# A nanobody at the surface of a DUF4375 protein

The starting design is a nanobody (VHH) that sits against a largely helical face of a bacterial DUF4375 domain-containing protein.

Target sequence: MNLELNNKQFRRLLDLVYIGNWILNSTRGEQRFADYDEVESLVFGKALMEGMPALAEIYHGEIVPSQAFVEGGIHEAIMEYENNVFFDILAEDLARRDMDDAPIDESNYDELASRIDAYISEFEEHGTDNILVDIDIP

Starting nanobody: EVKLVESGGGLVQPGGSLRLSCAASGSSVRFEIMGWYRQTPGKQRDLVADILLLGTTNYGDSVKGRFTISRDNTKNTVYLQMNSLKPEDTAVYYCYGLVYKAHDYWGQGTQVTVSS

The predicted pose of the binder on its target:
Amino acid sequence: MNLELNNKQFRRLLDLVYIGNWILNSTRGEQRFADYDEVESLVFGKALMEGMPALAEIYHGEIVPSQAFVEGGIHEAIMEYENNVFFDILAEDLARRDMDDAPIDESNYDELASRIDAYISEFEEHGTDNILVDIDIP
Amino acid sequence: EVKLVESGGGLVQPGGSLRLSCAASGSSVRFEIMGWYRQTPGKQRDLVADILLLGTTNYGDSVKGRFTISRDNTKNTVYLQMNSLKPEDTAVYYCYGLVYKAHDYWGQGTQVTVSS
């Protein structure tokens, strides 16, 4: 199988592969999906062959994204995504719970939107400061 | 560049407590694993504790039940609460970070001494 990419497209492919594998594997500890790691190694290995040696390196016999690559801003993009979606997802979950998880239609859509906006405003001003969870924390 | 900086080491009596902190500075990276290793002269580094991004923890057998690891992902900081300290806990404690399957980062180490 062959895929023709120019250098700009290939550079974006490295970012996509890294982010994809990060999402799939970074939370799994010893239960990593090895086949995604293999695809990542193949793609980053091409960077060495195509005159981009700063983007890949060899670690214990495997080709991996380089230290320069991982420090060069890709994690800022990952963190930005996390920040953008965390409070939005929480606000919608809370608003729907306040409405007893009723199916949403034209008769209650404005109420859902209003409750979501209220939670978003709370989180924008106070973050998690006013959230209380009834658990025993040591 | 990314640097790990430890703090909180020192001298404490047996049965006492210490809290170690390690903060990452420099480039913004997300650590898959953060943790602590310790080393006495003439021996290899041993795992004390580590903690994965979502909070799964692992402890060395000799510290389980006495030490607690935690992390604050928003500050890129890992903590080690050490209780019921014993003379055999005396060592240089090293902060450890794994950004992604391959990129290990180590702090400079902080001395912990437990003696009467």
């Amino acid at each position: 199988m062959n895929l023709e990419l120019n250098n700009k497209q290939f550079r974006r492919l490295l970012d996509l592969v890294y982010i994809g594998n990060w999402i799939l594997n970074s939370t799994r500890g010893e239960q990593r999906f090895a086949d995604y790691d293999e695809v990542e190694s193949l793609v980053f290995g091409k960077a060495l062959m195509e005159g981009m040696p700063a983007l890949a390196e060899i670690y214990h016999g495997e080709i991996v994204p380089s230290q320069a690559f991982v420090e060069g801003g890709i994690h800022e993009a990952i963190m930005e995504y996390e920040n953008n979606v965390f409070f939005d997802i929480l606000a919608e979950d809370l608003a729907r719970r306040d409405m007893d998880d009723a199916p949403i239609d034209e008769s209650n859509y404005d109420e859902l939107a209003s409750r979501i906006d209220a939670y978003i405003s709370e989180f924008e001003e106070h973050g998690t400061d006013n959230i209380l969870v009834d658990i025993d924390i040591p | 560049e990314v640097k790990l900086v430890e703090s909180g080491g020192g001298l404490v009596q047996p049965g006492g407590s210490l809290r170690l902190s390690c903060a990452a500075s420099g480039s913004s990276v997300r650590f898959e694993i953060m943790g602590w290793y310790r080393q006495t002269p003439g021996k290899q580094r041993d795992l004390v504790a580590d903690i994965l991004l979502l909070g799964t923890t692992n402890y060395g057998d000799s510290v389980k039940g006495r030490f607690t690891i935690s992390r604050d992902n928003t500050k890129n900081t890992v903590y080690l609460q050490m209780n019921s300290l014993k003379p055999e806990d005396t060592a240089v404690y090293y902060c450890y970070g794994l950004v992604y399957k391959a990129h290990d980062y180590w702090g400079q180490g902080t001395q912990v001494t437990v003696s009467s």

Numbering runs sequentially along each chain, without an antibody scheme. In the binder's CDR1, Arg30 reaches target Glu82 and Glu32 pairs with target Arg32. CDR2 rests on target Thr27. In CDR3, Tyr100 and Lys101 meet target Glu40 and Asp37, while His103 and Tyr105 follow the target from Pro65 to Glu71.

All structures and outcomes here are computed predictions, untested by experiment. Every mutation is in the binder, and each mutant is compared with the working design, the best so far.

## The CDR3 loop and its CDR1 neighbours

Problem: Does Lys101 to Val weaken the interaction with the target?

Solution: Yes, the predicted interaction is far weaker. Lys101 forms a salt bridge with target Asp37 and lies against target Val64. Valine has neither its charge nor its reach, which may be why the mutant finds no reliable placement.

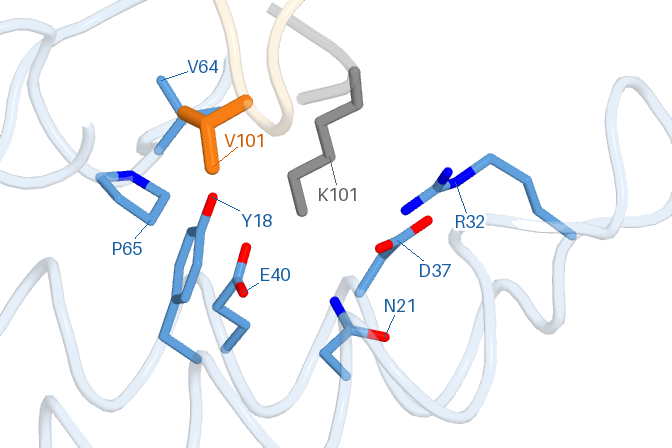
Lys101 to Val, overlaid on the earlier pose near target Asp37, Glu40 and Val64, with the old side chain gray, the new one orange and target residues blue. In every panel, a dashed line is a polar contact in that particular model; the text goes by what most predictions agree on, which may be fewer bonds.

Problem: Is binding lower or higher after Arg30 to Asp and His103 to Asn?

Solution: Much lower, by prediction, with no dependable pose. Arg30 pairs with target Glu82, which aspartate would probably repel. His103 hydrogen-bonds to the backbone of target Pro65, so either mutation could be responsible.

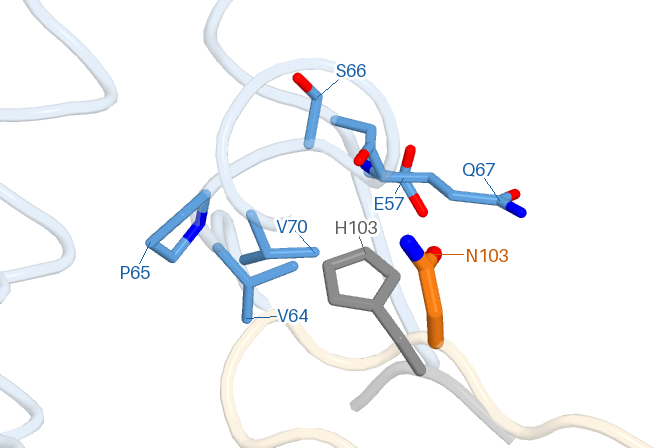
His103 to Asn, overlaid on the earlier pose near target Pro65, Ser66 and Gln67.

Problem: Is the Val99 to Pro mutant a poorer binder than the working design?

Solution: Yes, it is predicted to be far poorer. Val99 nestles against target Val70 and His75, whereas the mutant has no clear binding position. Proline restricts the backbone and removes an amide hydrogen, so it may distort CDR3.

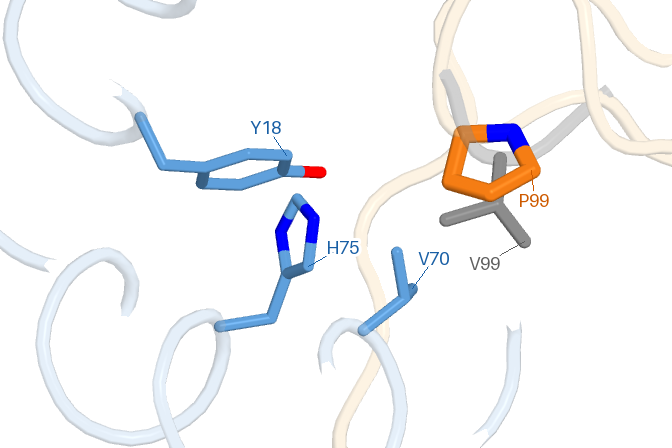
Val99 to Pro beside target Tyr18, Val70 and His75.

Problem: Is a mutant with Ser27 to Gln and Arg30 to Tyr likely to gain or lose affinity?

Solution: It is expected to lose a great deal, and its placement is uncertain. Ser27 only grazes target Glu71, while Arg30 lies along target Trp22, His75 and Met79. Tyrosine cannot keep the salt bridge to target Glu82, though neither mutation is tested alone.

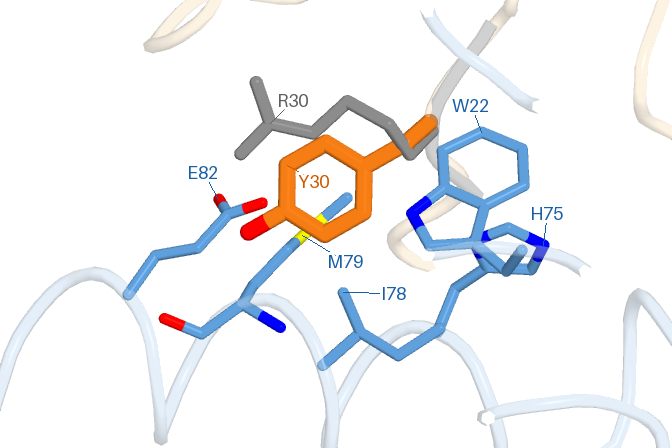
Arg30 to Tyr, overlaid on the earlier pose near target Trp22, Met79 and Glu82.

Problem: Do Ser28 to Pro and Lys101 to Arg weaken the interaction?

Solution: No, the modelled interaction tightens, and both mutations enter the working design. Arg101 keeps the salt bridge to target Asp37, adds others to target Glu40 and Glu62, and hydrogen-bonds to target Ser41. Its broad guanidinium group seems to span this acidic patch better than lysine's single amine. Pro28 stays against target Glu76 and also reaches target Met79, so both may contribute.

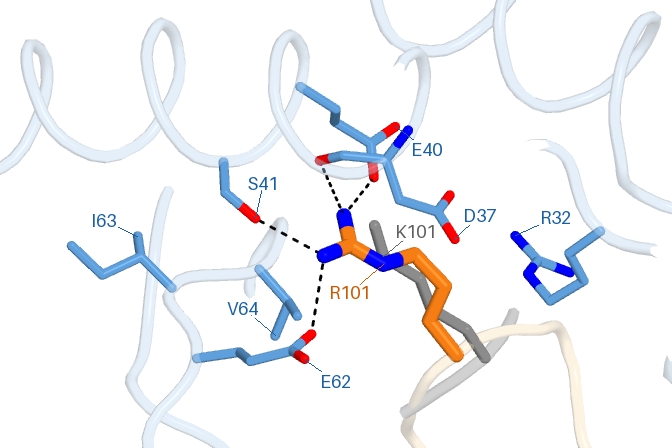
Lys101 to Arg among target Asp37, Glu40, Ser41 and Glu62.

## CDR1, CDR2 and the acidic patch

Problem: Is binding lower or higher after Leu53 to Trp, Arg101 to Tyr and Asp104 to Arg?

Solution: Predicted binding is much lower, without a settled pose. Tyrosine cannot replace the salt bridges of Arg101, a plausible cause. However, Asp104's hydrogen bond to target Tyr59 is also at risk, and tryptophan adds bulk where Leu53 only skims the target.

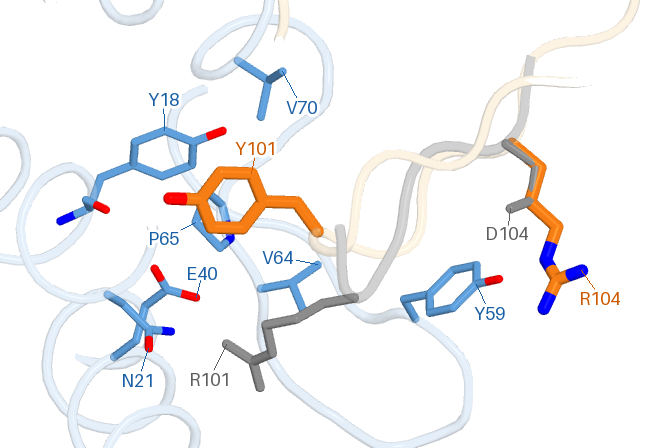
Arg101 to Tyr and Asp104 to Arg, overlaid on the earlier pose near target Glu40 and Tyr59.

Problem: Do Ser27 to Gly and Glu32 to Gly make a poorer binder?

Solution: No, they give a roughly equivalent predicted binder and are not kept. Gly27 lets go of target Glu71, and Gly32 loses the salt bridge to target Arg32. Either these contacts matter little, or new ones compensate, such as binder Leu53 against target Trp22.

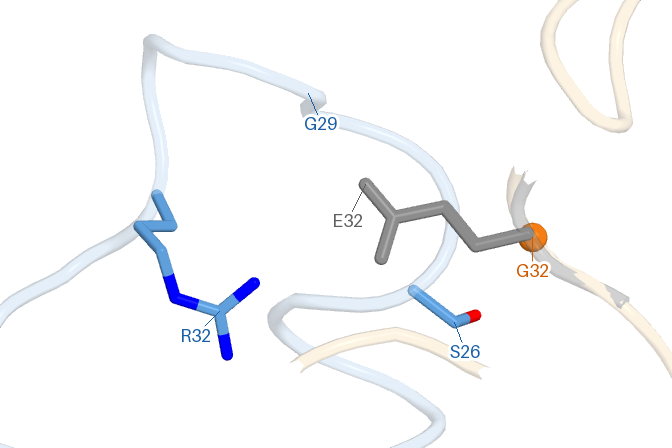
Glu32 to Gly beside target Ser26, Gly29 and Arg32.

Problem: Is affinity likely to rise or fall with Phe31 to Tyr, Leu53 to His and Asp104 to Asn?

Solution: It is predicted to fall sharply, leaving no trustworthy pose. Phe31 and Leu53 only brush target Trp22, and both become more polar. Asparagine removes the charge from a residue that hydrogen-bonds to target Tyr59. These modest contacts do not explain so large a loss.

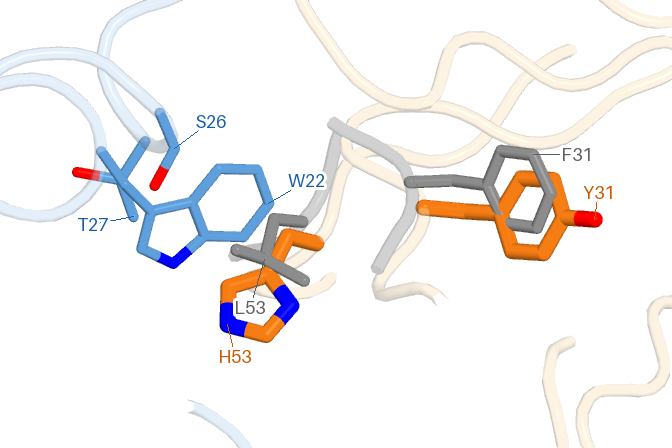
Leu53 to His and Phe31 to Tyr near target Trp22, Ser26 and Thr27.

Problem: Do Glu32 to Leu, Leu54 to Tyr and Arg101 to His weaken the interaction?

Solution: Yes, the computed interaction weakens greatly, and no convincing pose emerges. Histidine, shorter and mostly neutral, probably cannot bridge the target's acids as Arg101 does. The mutant also gives up the charge facing target Arg32 and enlarges the residue on target Thr27, so the cause may be shared.

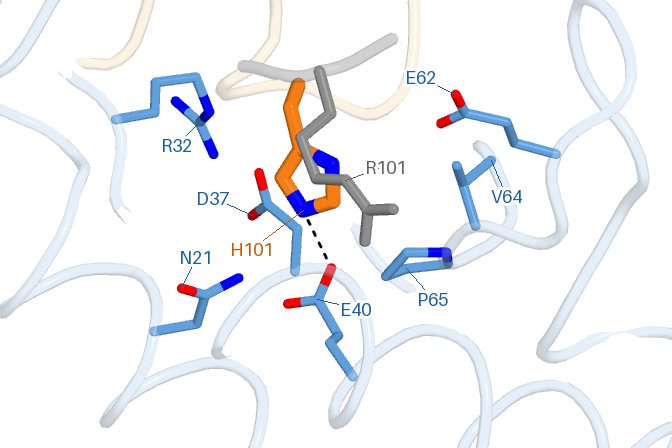
Arg101 to His near target Asp37, Glu40 and Glu62.

Problem: Is binding lower or higher after Val29 to Arg?

Solution: Far lower, in the prediction. Val29 tucks against target Val70, Glu71 and His75, while the mutant cannot be placed with confidence. Despite the acids nearby, a long charged side chain seems a poor fit for this snug spot.

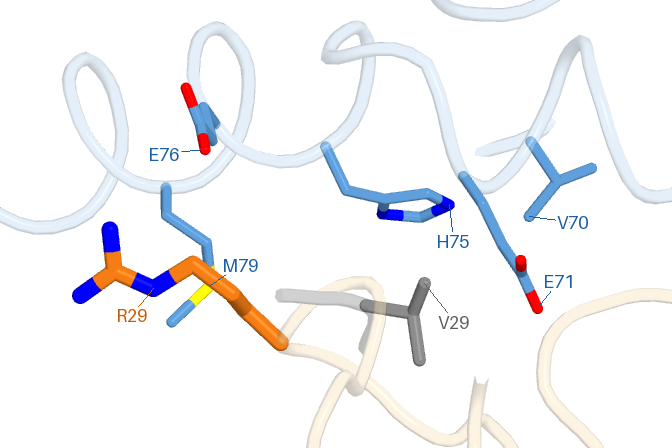
Val29 to Arg beside target Val70, Glu71 and His75.

Problem: Is the mutant with Pro28 to Ser and Glu32 to Asp a poorer binder?

Solution: Yes, a far poorer one as modelled. Ser28 keeps target Glu76 but loses target Met79. The shorter Asp32 touches target Trp22 and no longer pairs with target Arg32. The glycine mutant loses that bridge at no overall cost, so the missing bridge is an incomplete explanation.

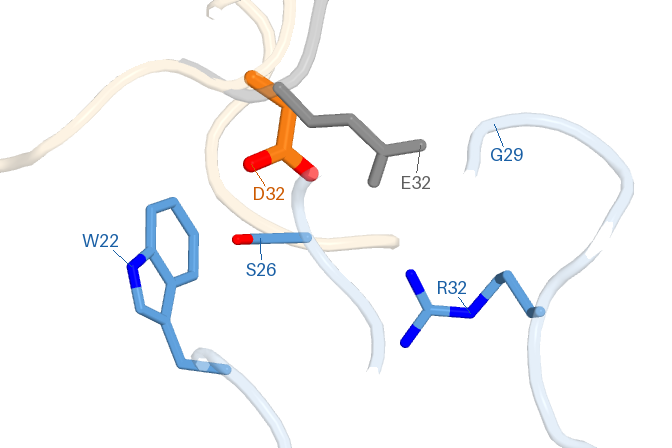
Glu32 to Asp near target Trp22, Ser26 and Arg32.

## The surface around target Tyr18 and Glu40

Problem: Is the Tyr100 to His mutant likely to gain or lose affinity?

Solution: It is predicted to gain, and it becomes the working design. Like tyrosine, His100 touches target Tyr18 and Trp22 and hydrogen-bonds to target Glu40. It leaves target Arg32 and settles against target Asn21 and Glu40, while binder Val99 regains contact with target His75. The smaller polar ring may let the loop seat more closely.

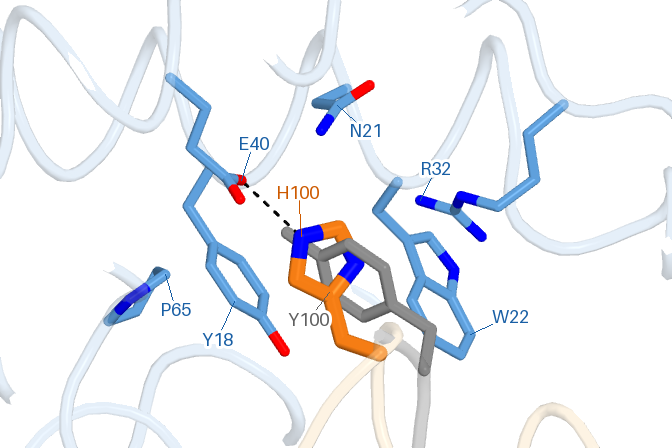
Tyr100 to His among target Tyr18, Asn21, Trp22 and Glu40.

Problem: Do Leu54 to Thr and His100 to Tyr weaken the interaction?

Solution: Yes, they weaken the predicted interaction. Thr54 rests on target Thr27 as leucine does. Tyr100 keeps the hydrogen bond to target Glu40 but trades target Asn21 for target Arg32. This agrees with a preference for histidine, though threonine may also play a part.

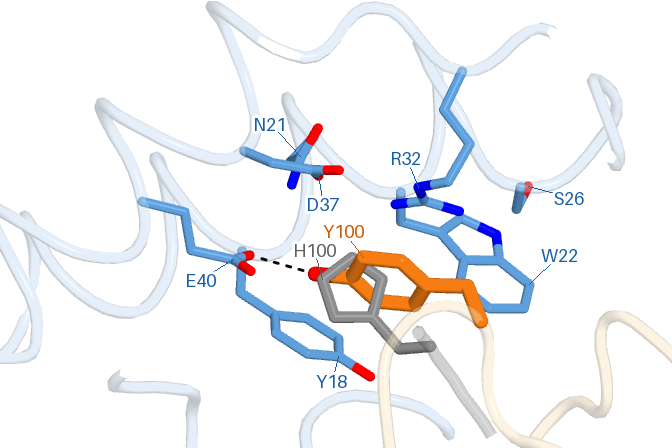
His100 to Tyr near target Asn21, Arg32 and Glu40.

Problem: Is binding lower or higher after His100 to Phe and His103 to Ser?

Solution: Computed binding is much lower, and the pose is unresolved. Phenylalanine cannot make His100's hydrogen bond to target Glu40. Serine is probably too small to cover target Glu57, Ser66, Gln67 and Val70 as His103 does. Either loss could matter.

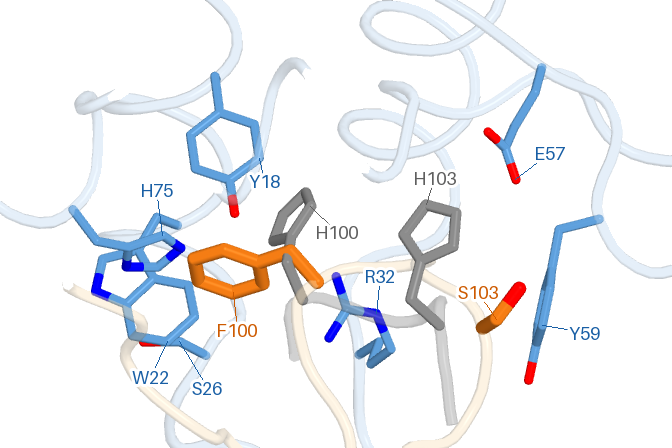
His100 to Phe and His103 to Ser, overlaid on the earlier pose near target Tyr18, Trp22 and Glu57.

Problem: Do Val29 to Phe, His100 to Asp and Arg101 to Lys make a poorer binder?

Solution: Yes, a much poorer binder is predicted. Asp100 puts a negative charge beside target Glu40, replacing a hydrogen bond with likely repulsion. Lys101 still pairs with target Asp37 and Glu40 but misses target Glu62 and Ser41. Phe29 retains valine's contacts, although binder Ser27 loses its hold on target Glu71. The three effects cannot be separated.

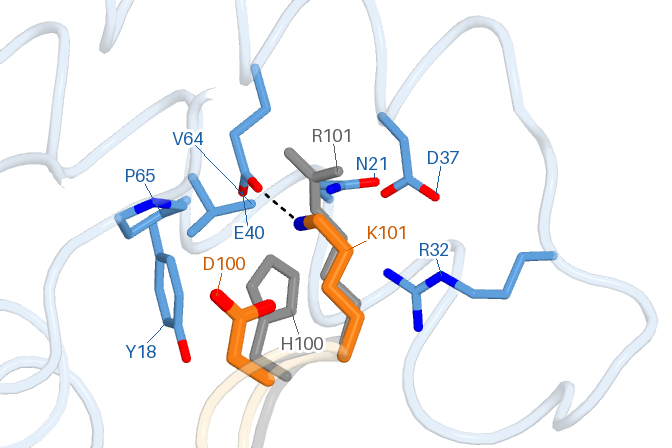
Arg101 to Lys and His100 to Asp near target Tyr18, Asp37 and Glu40.

## CDR1 and the edge around target Tyr59

Problem: Is a mutant with Arg30 to Gln, Ile33 to Lys and His103 to Lys likely to gain or lose affinity?

Solution: It is expected to gain, and all three mutations join the working design. Gln30 stays against target Trp22 and Met79 and hydrogen-bonds to target His75 and Glu82, suggesting that reach and polarity can serve here without charge. Lys103 gives up the hydrogen bond to target Pro65 and lies along target Tyr59 and Gln67. Position 33 makes no lasting target contact before or after. No single mutation can take the credit.

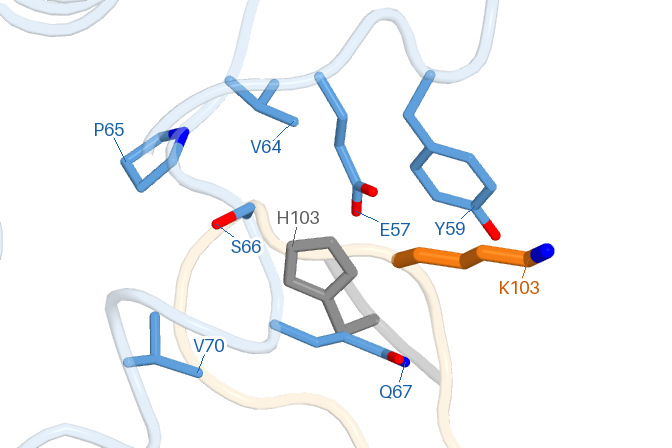
His103 to Lys beside target Tyr59, Pro65 and Gln67.

Problem: Do Pro28 to Trp, Glu32 to Val and Asp104 to Phe weaken the interaction?

Solution: Yes, severely in the prediction, which offers no firm placement. Asp104 now lies against target Tyr59 and hydrogen-bonds to it, which a phenylalanine side chain cannot do. Tryptophan may crowd target Glu76, and valine cannot pair with target Arg32, so there are several possible causes.

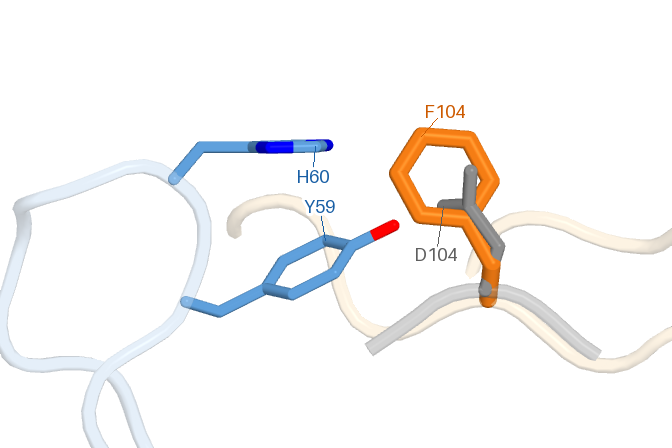
Asp104 to Phe, overlaid on the earlier pose near target Tyr59 and His60.

Problem: Is binding lower or higher after Arg101 to Val and Ala102 to Asn?

Solution: Modelled binding is far lower. Val101 hardly reaches the target and loses all of arginine's salt bridges. Asn102 exchanges alanine's contacts with target Gln67 and Val70 for target Tyr59 and a hydrogen bond to target Glu62. Valine is the likelier cause, since it also fares badly alone in the starting design.

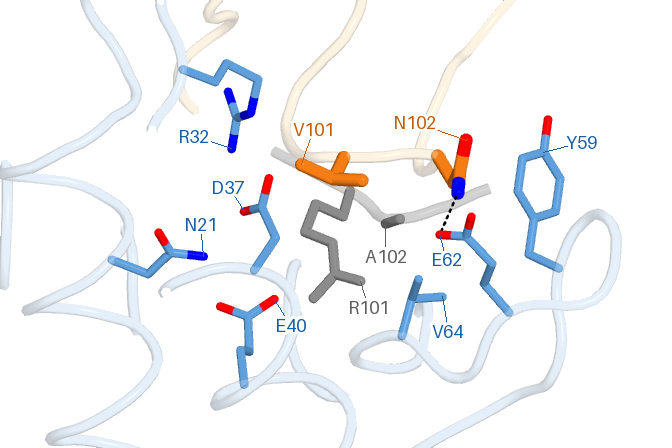
Arg101 to Val and Ala102 to Asn near target Asp37, Glu40, Tyr59 and Glu62.

## The whole interface

The best design carries Ser28 to Pro, Arg30 to Gln, Ile33 to Lys, Tyr100 to His, Lys101 to Arg and His103 to Lys. It is predicted to bind far better than the starting design, with moderate confidence in its interface.

Final nanobody: EVKLVESGGGLVQPGGSLRLSCAASGSPVQFEKMGWYRQTPGKQRDLVADILLLGTTNYGDSVKGRFTISRDNTKNTVYLQMNSLKPEDTAVYYCYGLVHRAKDYWGQGTQVTVSS

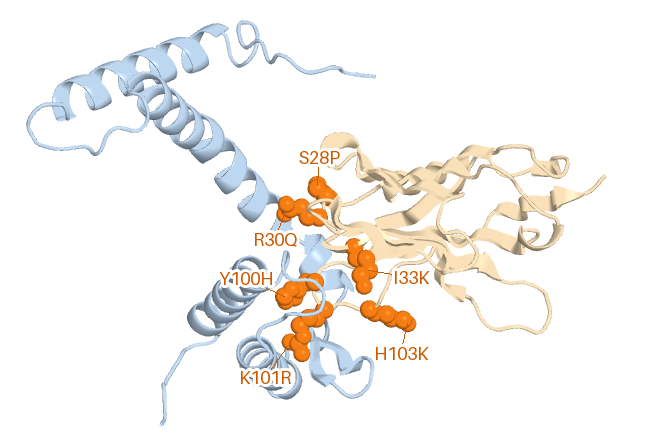
The final complex, with the target pale blue, the binder pale orange and side chains that differ from the start as orange spheres.

The predictions favor an interface built around CDR3. Binder position 101 calls for a long, positive side chain, preferably arginine, to reach target Asp37, Glu40 and Glu62. Position 100 does best with histidine, a compact ring that hydrogen-bonds to target Glu40. Valine suits binder positions 29 and 99, against the target helix bearing Val70 and His75.

The supporting choices are less certain because they are tested only in combination. In the binder, the predictions favor proline at 28, a long hydrogen-bonding residue such as glutamine at 30, lysine at 103 and the original aspartate at 104. They argue against uncharged residues at 101, proline at 99 and arginine at 29 and, more tentatively, against acids at 30 or 100, where they would face the target's own glutamates.